The target is thioredoxin-dependent peroxiredoxin.

Target sequence: MPCKKKSTKKEEPWKAPEFCLPDSEGNTHCLKDYLKKGWVVLYFYPKANTSGCTKEAIGFTQLKDEFEKLGATIIGVSPDKPEKIKKFIEDHDLKILLLSDTEKEVLKEYGAWGKKKNYGREYEGVIRSTFIISPDGMVVKSWKNVKVKGHMEKVLETLKKLVEEYEG

Starting binder: QSLKERLKIRNEKLKNRLKAIKEYYKNKPELKKELKKKLEIIKKEIKEIRKEAIKIDDEEIMELRRELFYYFVMRRKLLN

Co-folded model of the target and the binder:
């Protein structure tokens, strides 16, 4: 019986949970359809139109062309209702795909929902996270408890290396 | 032999080769250059199988593609 080597989950690829979620207009988008086009950068953020979430979405928007050159689609997910996401997009001219997970089912499947602390008190909420998903449906890199500054650039740099190694 | 069957056979051979490489080169750091060359051959074969697999819209082939990606990552770890 082979001994299962304990490794960090972040280094070992795992099957990306499938999902279908509505965008700000109510149109349904499924992960599998984007994986047919290429790589997916999937990120989870707590709440539309807050400082950190706004900076993150703007940063990904500013880098969208660089991600597209690598064959990657950026998808953001939050528990906000579609109407709130629509305002978020309009307020900041966001050019990335943002999806609504009001039931938190996808958030939970990706481990992006859990216990947090604020001023010593525990509550449940979104754990800011980012995942790089290969076209074959495998999560190959993840970041949890993300600090927004510099993050979007780090994701791009990591994706460049992965695409070069896997597809080059 | 159908294309799907050929890809499954190649994938199984790849799995077995990678397992054998891992066992043979375990605790043989002096053979690291030889290991690197064998893993490069594995890398090329993964890419060849995937190139054909992506043409097939089939659930078994999607699982095969996931297995190939797993082998791609894990072969890289053998160089550590």
């Amino acid at each position: 019986m082979p001994c299962k080597k304990k490794s960090t989950k972040k280094e070992e690829p795992w099957k990306a949970p499938e999902f279908c979620l509505p965008d700000s207009e109510g149109n349904t988008h499924c992960l599998k359809d984007y994986l047919k086009k290429g790589w997916v950068v999937l990120y989870f953020y707590p709440k539309a139109n807050t400082s950190g979430c706004t900076k993150e979405a703007i940063g990904f928007t500013q880098l969208k062309d660089e991600f597209e050159k690598l064959g990657a689609t950026i998808i953001g997910v939050s528990p906000d209702k579609p109407e709130k996401i629509k305002k978020f997009i309009e307020d900041h001219d966001l050019k990335i795909l943002l999806l609504s997970d009001t039931e938190k089912e996808v958030l939970k499947e990706y481990g992006a929902w859990g216990k947090k602390k604020n001023y010593g008190r525990e509550y449940e909420g979104v754990i800011r996270s980012t995942f790089i998903i290969s076209p074959d449906g495998m999560v190959v890199k993840s970041w949890k408890n993300v600090k927004v500054k510099g993050h979007m650039e780090k994701v791009l740099e990591t994706l460049k290396k992965l695409v070069e190694e896997y597809e080059g | 032999q159908s294309l799907k069957e050929r890809l499954k056979i190649r994938n199984e051979k790849l799995k077995n080769r990678l397992k054998a490489i891992k066992e043979y080169y375990k605790n043989k750091p002096e053979l690291k250059k030889e290991l690197k060359k064998k893993l490069e051959i594995i890398k090329k074969e993964i890419k060849e199988i995937r190139k054909e697999a992506i043409k097939i819209d089939d659930e078994e082939i999607m699982e095969l593609r996931r297995e190939l990606f797993y082998y791609f990552v894990m072969r890289r770890k053998l160089l550590n």

All structures and binding effects described here are computed predictions, not measurements.

What happens with K to N at position 43 and R to I at position 50? Binder K43 grazes target E165, while R50 forms a salt bridge with target D136 and a hydrogen bond with Y166.

Prediction: A large loss, with no reliable binding mode. Isoleucine can make neither polar bond, which may explain it, though both substitutions could contribute. The start remains the working design.

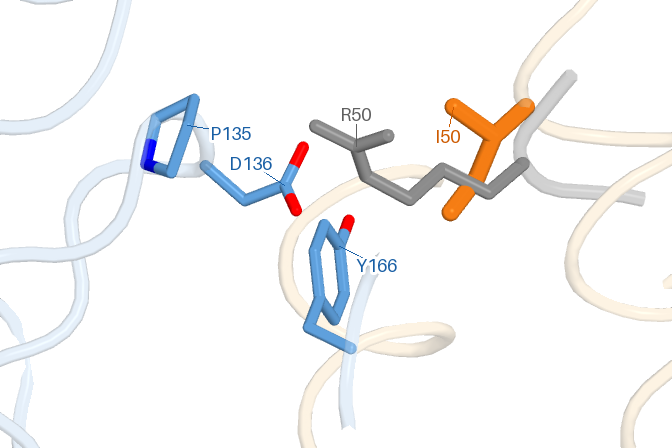
R to I at position 50 near target P135, D136 and Y166, with the old side chain gray, the new one orange and target residues blue. Dashes in these pictures mark polar contacts in a single prediction; the text goes by what most predictions agree on, which may be fewer bonds.

What about F to R at position 69 with Y to K at position 70? Binder F69 nestles among target P13, W39, S134, M138, V140 and Y166; Y70 touches P13 and hydrogen-bonds to E12.

Prediction: Affinity is expected to fall steeply, and no convincing complex forms. Charged chains probably substitute poorly for rings on this largely nonpolar patch.

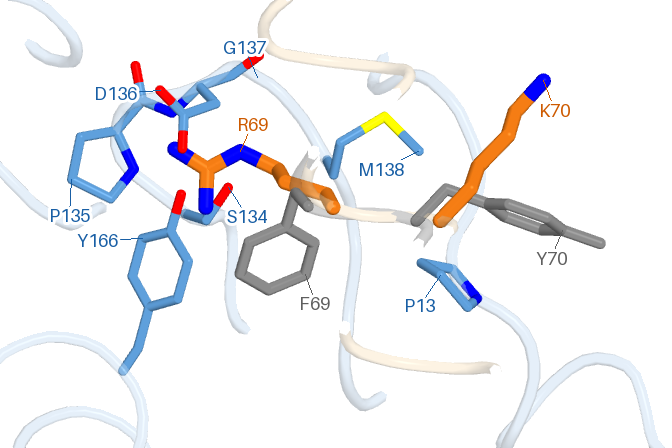
F to R at position 69 and Y to K at position 70, overlaid on the earlier pose near target P13, M138 and Y166.

How do K to R at position 47 and R to Y at position 50 fare? Binder K47 hydrogen-bonds to the target backbone at E165 and G168, and R50 pairs with target D136.

Prediction: The pair is predicted to be very harmful, leaving the binder's placement uncertain. Position 47 stays positive, so suspicion again falls on removing the charge at 50.

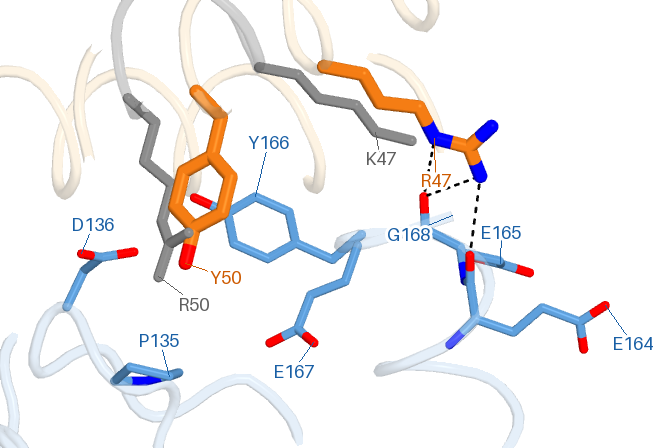
K to R at position 47 and R to Y at position 50, near target D136, E165 and Y166.

Suppose we take Y to E at position 70 and F to M at position 72? Binder Y70 contacts target E12 and P13, and F72 rests against target E165 and Y166.

Prediction: A large loss, without a dependable pose. Both rings disappear, and the new glutamate may repel target E12.

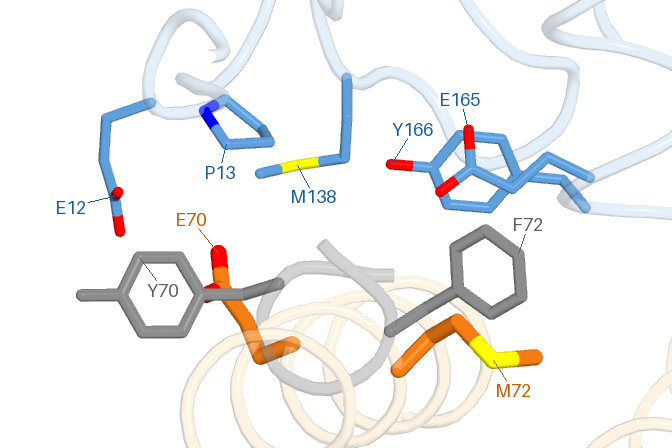
Y to E at position 70 and F to M at position 72, near target E12, P13 and Y166.

What follows from E to K at position 30 and K to R at position 77? Binder E30 lies in a loop with no lasting target contact; K77 hydrogen-bonds to the backbone of target E11.

Prediction: This design is predicted to bind more tightly and becomes the working design. R77 bonds to the backbone of both K10 and E11 and leans on K10. Arginine's broad hydrogen-bonding tip plausibly suits this target loop, although K30, still making no steady contact, could help indirectly.

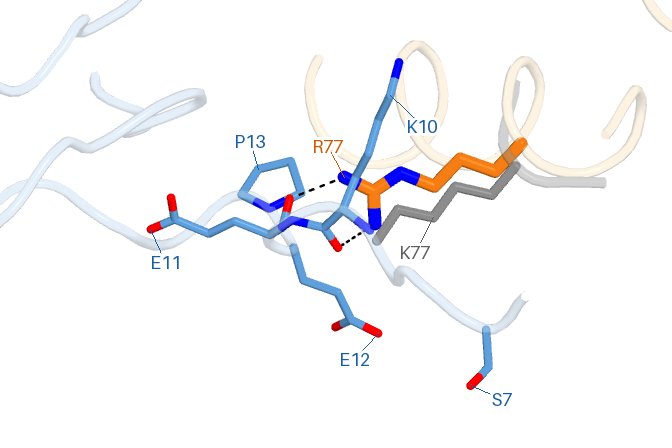
K to R at position 77, near target K10, E11 and E12.

How about D to L at position 57 and R to D at position 66? Binder D57 has no regular partner. R66 lies against target M138 and K15, despite sharing the lysine's charge.

Prediction: Predicted affinity is far lower, with no settled pose. Aspartate may be too short to cover M138, or leucine may disturb the binder's loop.

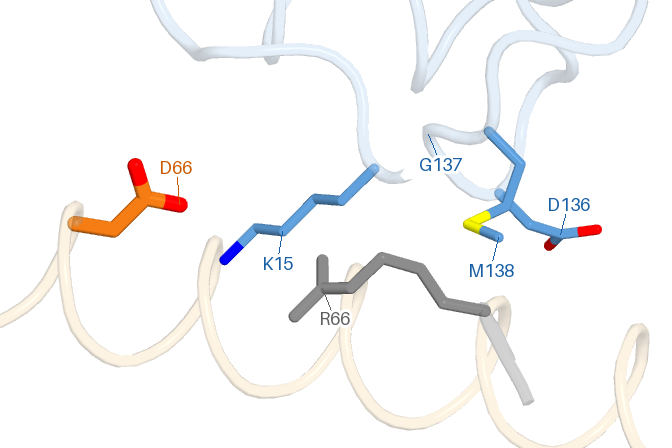
R to D at position 66, overlaid on the earlier pose near target K15 and M138.

And R to H at position 66 with Y to F at position 70? Binder R66 touches target K15 and M138, while Y70 now rests on target P13.

Prediction: A large predicted loss. H66 keeps those neighbors and adds G137, but F70 only skims P13. Binder F69 loses target W39 and R77 loses K10, so the binder may shift unfavorably despite new contacts near the target's C-terminus.

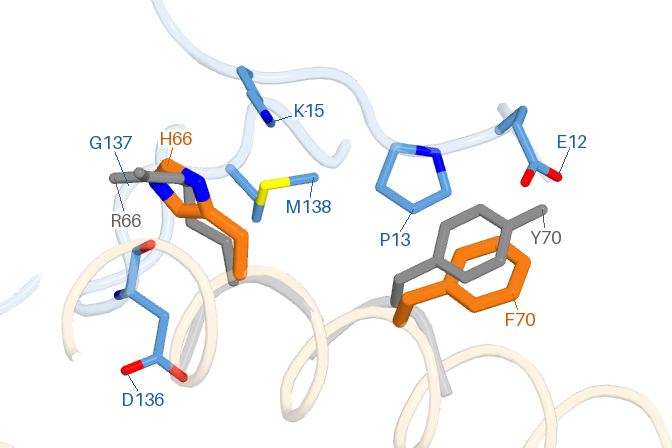
R to H at position 66 and Y to F at position 70, near target P13, K15 and M138.

What do R to K at position 66 and F to E at position 69 do? Both original binder residues touch target M138, with F69 covering the surrounding nonpolar patch.

Prediction: Much weaker binding is expected, and no credible pose emerges. Placing a carboxylate among nonpolar groups seems the likelier problem.

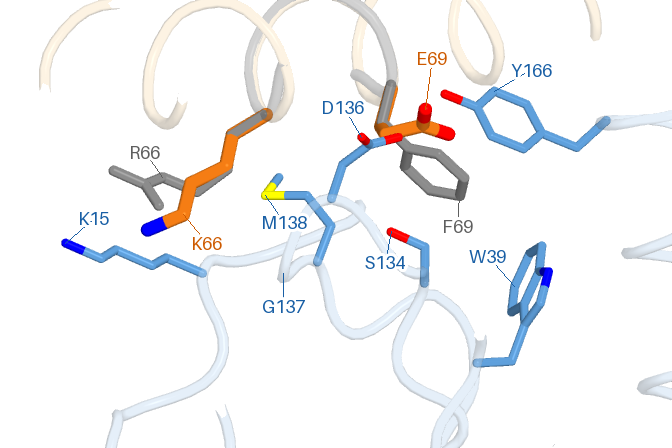
R to K at position 66 and F to E at position 69, overlaid on the earlier pose near target K15, M138 and Y166.

Where do R to A at position 65 and R to Y at position 66 lead? Binder R65 forms a salt bridge with target D136 and bonds to the P135 backbone; R66 meets target K15 and M138.

Prediction: To a large predicted loss and an unresolved complex. Alanine cannot replace those bonds, and tyrosine may fit poorly next door.

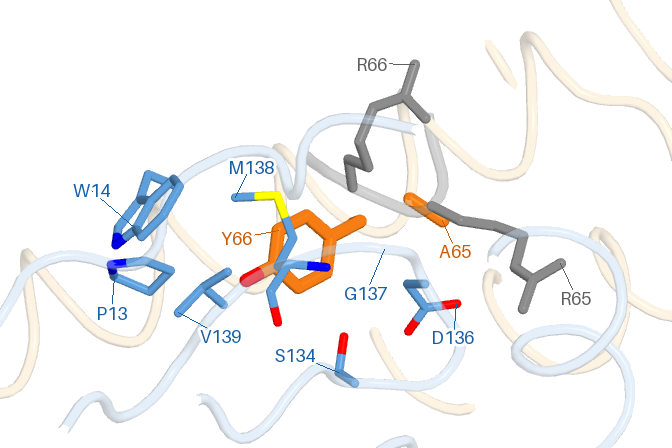
R to A at position 65 and R to Y at position 66, overlaid on the earlier pose near target D136 and M138.

What of F to Y at position 72 and R to K at position 77? Binder F72 lies against target E165 and Y166, and R77 holds the target backbone at K10 and E11.

Prediction: Predicted affinity drops sharply. Y72 adds a hydrogen bond to the E165 backbone, but K77 merely brushes E12. Releasing the target loop may account for part of the drop.

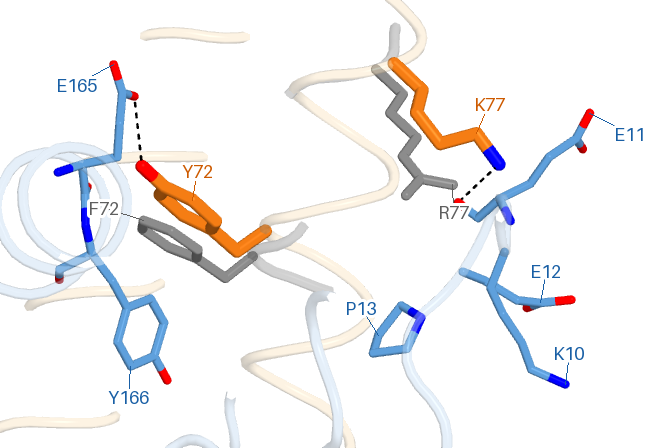
F to Y at position 72 and R to K at position 77, near target K10, E11, E165 and Y166.

How does K to N at position 43 combine with M to R at position 74? Binder K43 lightly touches target E165, and M74 sits against target E12.

Prediction: The combination is predicted to be very harmful. N43 still grazes E165, and binder R74 and R77 both form salt bridges with E12. However, backbone bonds to target K10 and G168 vanish, as does packing between binder R50 and target D136, suggesting that the new pairing disturbs the fit.

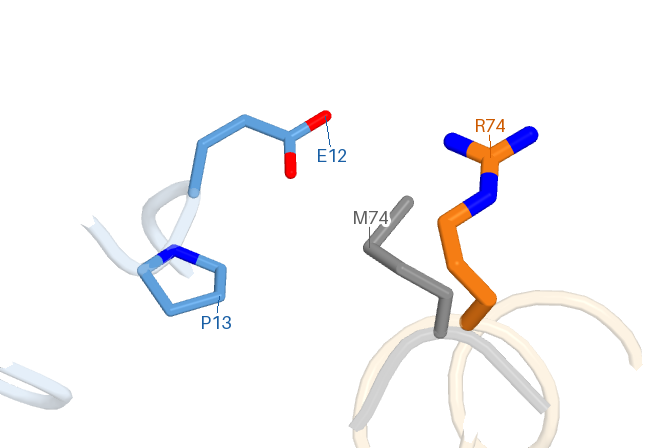
M to R at position 74, near target E12 and P13.

What if we make K to G at position 43 and R to K at position 77? Binder K43 just reaches target E165; R77 bonds to the backbone of target K10 and E11.

Prediction: This design is predicted to bind more weakly. G43 loses contact, K77 turns to a salt bridge with E12, and binder R50 loses its packing against target D136. Again E12 seems a poor exchange for the backbone, though glycine may also loosen the binder's helix.

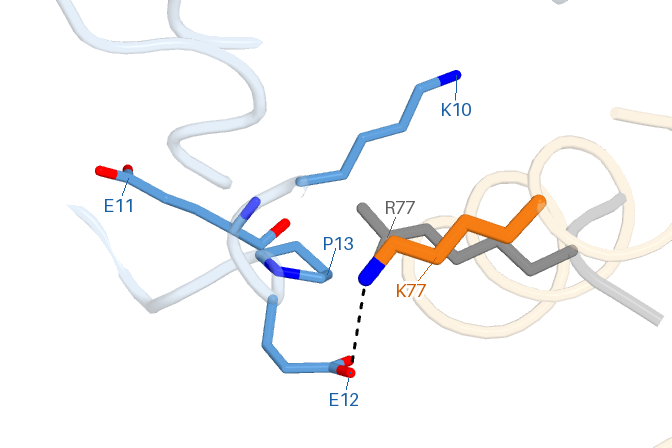
R to K at position 77, near target K10, E11 and E12.

What comes of R to E at position 66 and F to Y at position 69? Binder R66 adjoins target K15 and M138, and F69 fills the patch around target M138 and V140.

Prediction: A large loss, with no trustworthy pose. Any attraction to K15 appears insufficient, and tyrosine's hydroxyl may be costly to bury.

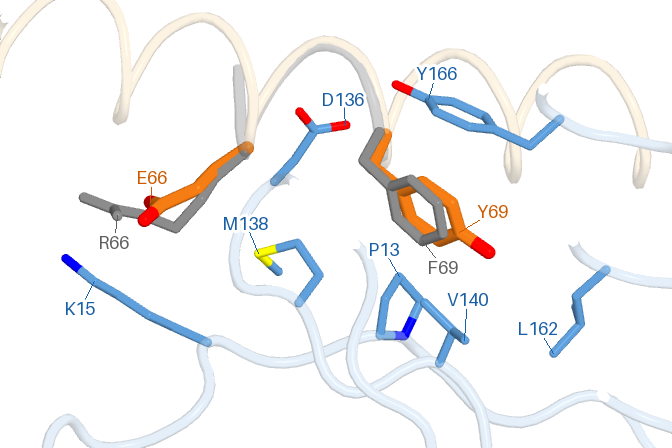
R to E at position 66 and F to Y at position 69, near target K15, M138 and V140.

And R to K at position 65 with F to W at position 69? Binder R65 engages target P135 and D136, beside the patch F69 occupies.

Prediction: Predicted affinity is far lower, and the binder finds no consistent position. Tryptophan may be too bulky, or lysine may not reproduce arginine's bonding geometry.

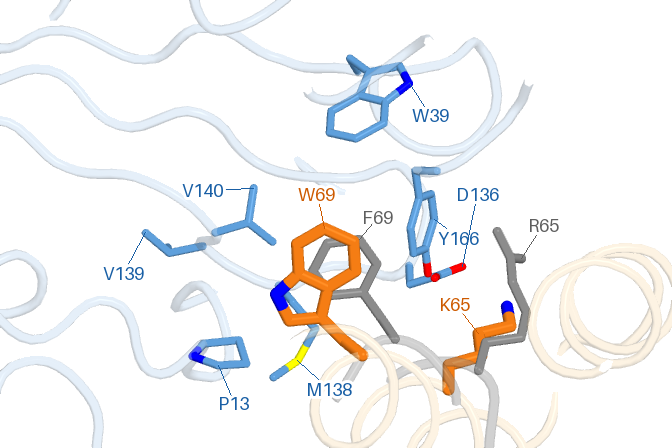
R to K at position 65 and F to W at position 69, near target D136, M138 and Y166.

What about I to M at position 21 and R to K at position 76? Binder I21 has no sustained target contact, and R76 lies along target E165.

Prediction: A predicted gain, giving a new working design. K76 adds a salt bridge to E165, which may help, though M21 could act through the binder's fold without engaging the target.

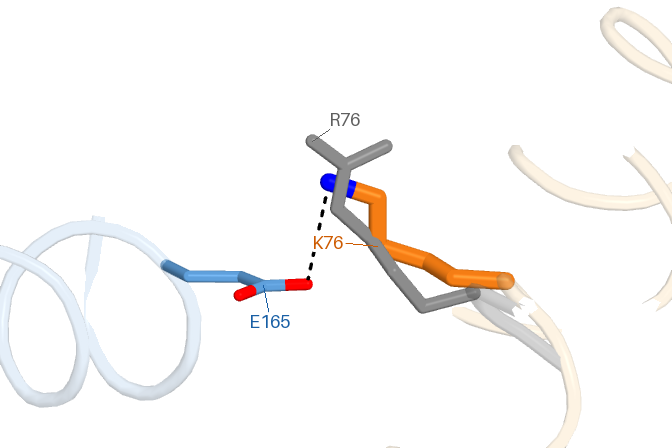
R to K at position 76, beside target E165.

How do R to A at position 75 and K to R at position 76 fare? Both original binder residues form salt bridges with target E165.

Prediction: Predicted affinity is much higher, and both substitutions are kept. A75 leaves the interface, while R76 retains the bridge, bonds to the E165 backbone and contacts Y166. Binder K43 and K47 gain contacts with target E167, though R50 loses Y166. Since arginine previously lacked that bridge at 76, removing its competing neighbor may let it settle into place.

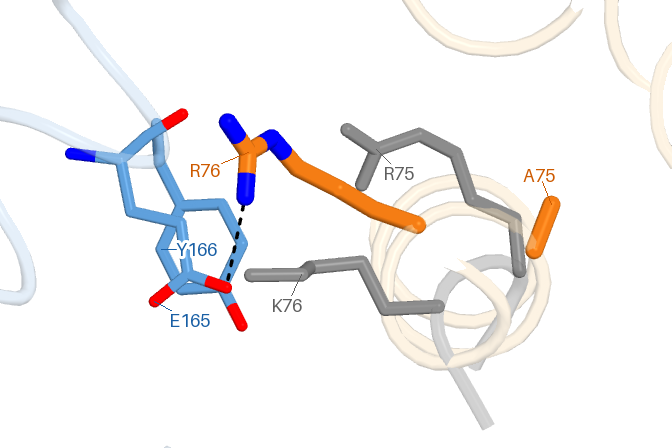
R to A at position 75 and K to R at position 76, near target E165 and Y166.

This last design is the best overall, with a confidently modelled interface and much higher predicted affinity than the start. It carries M21, K30, A75 and R77.

Final binder: QSLKERLKIRNEKLKNRLKAMKEYYKNKPKLKKELKKKLEIIKKEIKEIRKEAIKIDDEEIMELRRELFYYFVMARRLLN

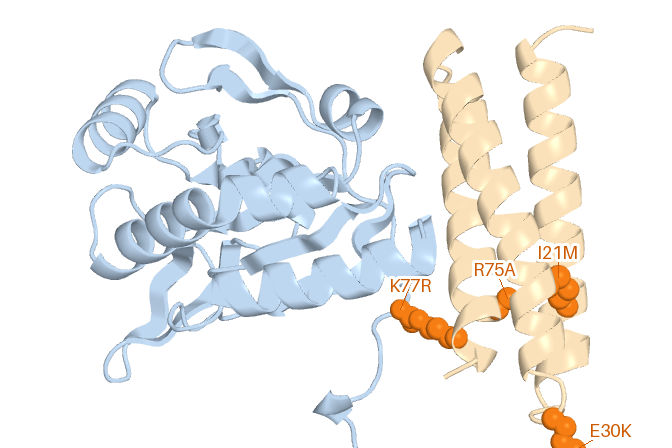
The final complex, with the target pale blue, the binder pale orange and side chains differing from the start as orange spheres.

What, then, does this target want? The predictions favor a nonpolar center: binder F69 against target M138, V140 and Y166, flanked by Y70 on P13 and F72 on Y166. Around it they favor long, positive binder side chains: R50 and R65 at target D136, K47 at E167, R66 across M138, R76 at E165, and R77 on the K10 and E11 backbone, with a small residue at 75.

They disfavor charge or extra bulk at binder position 69, replacing the arginines at 50, 65 and 66, and trading backbone bonds for salt bridges to target E12. Because substitutions come in pairs throughout, each preference remains an inference.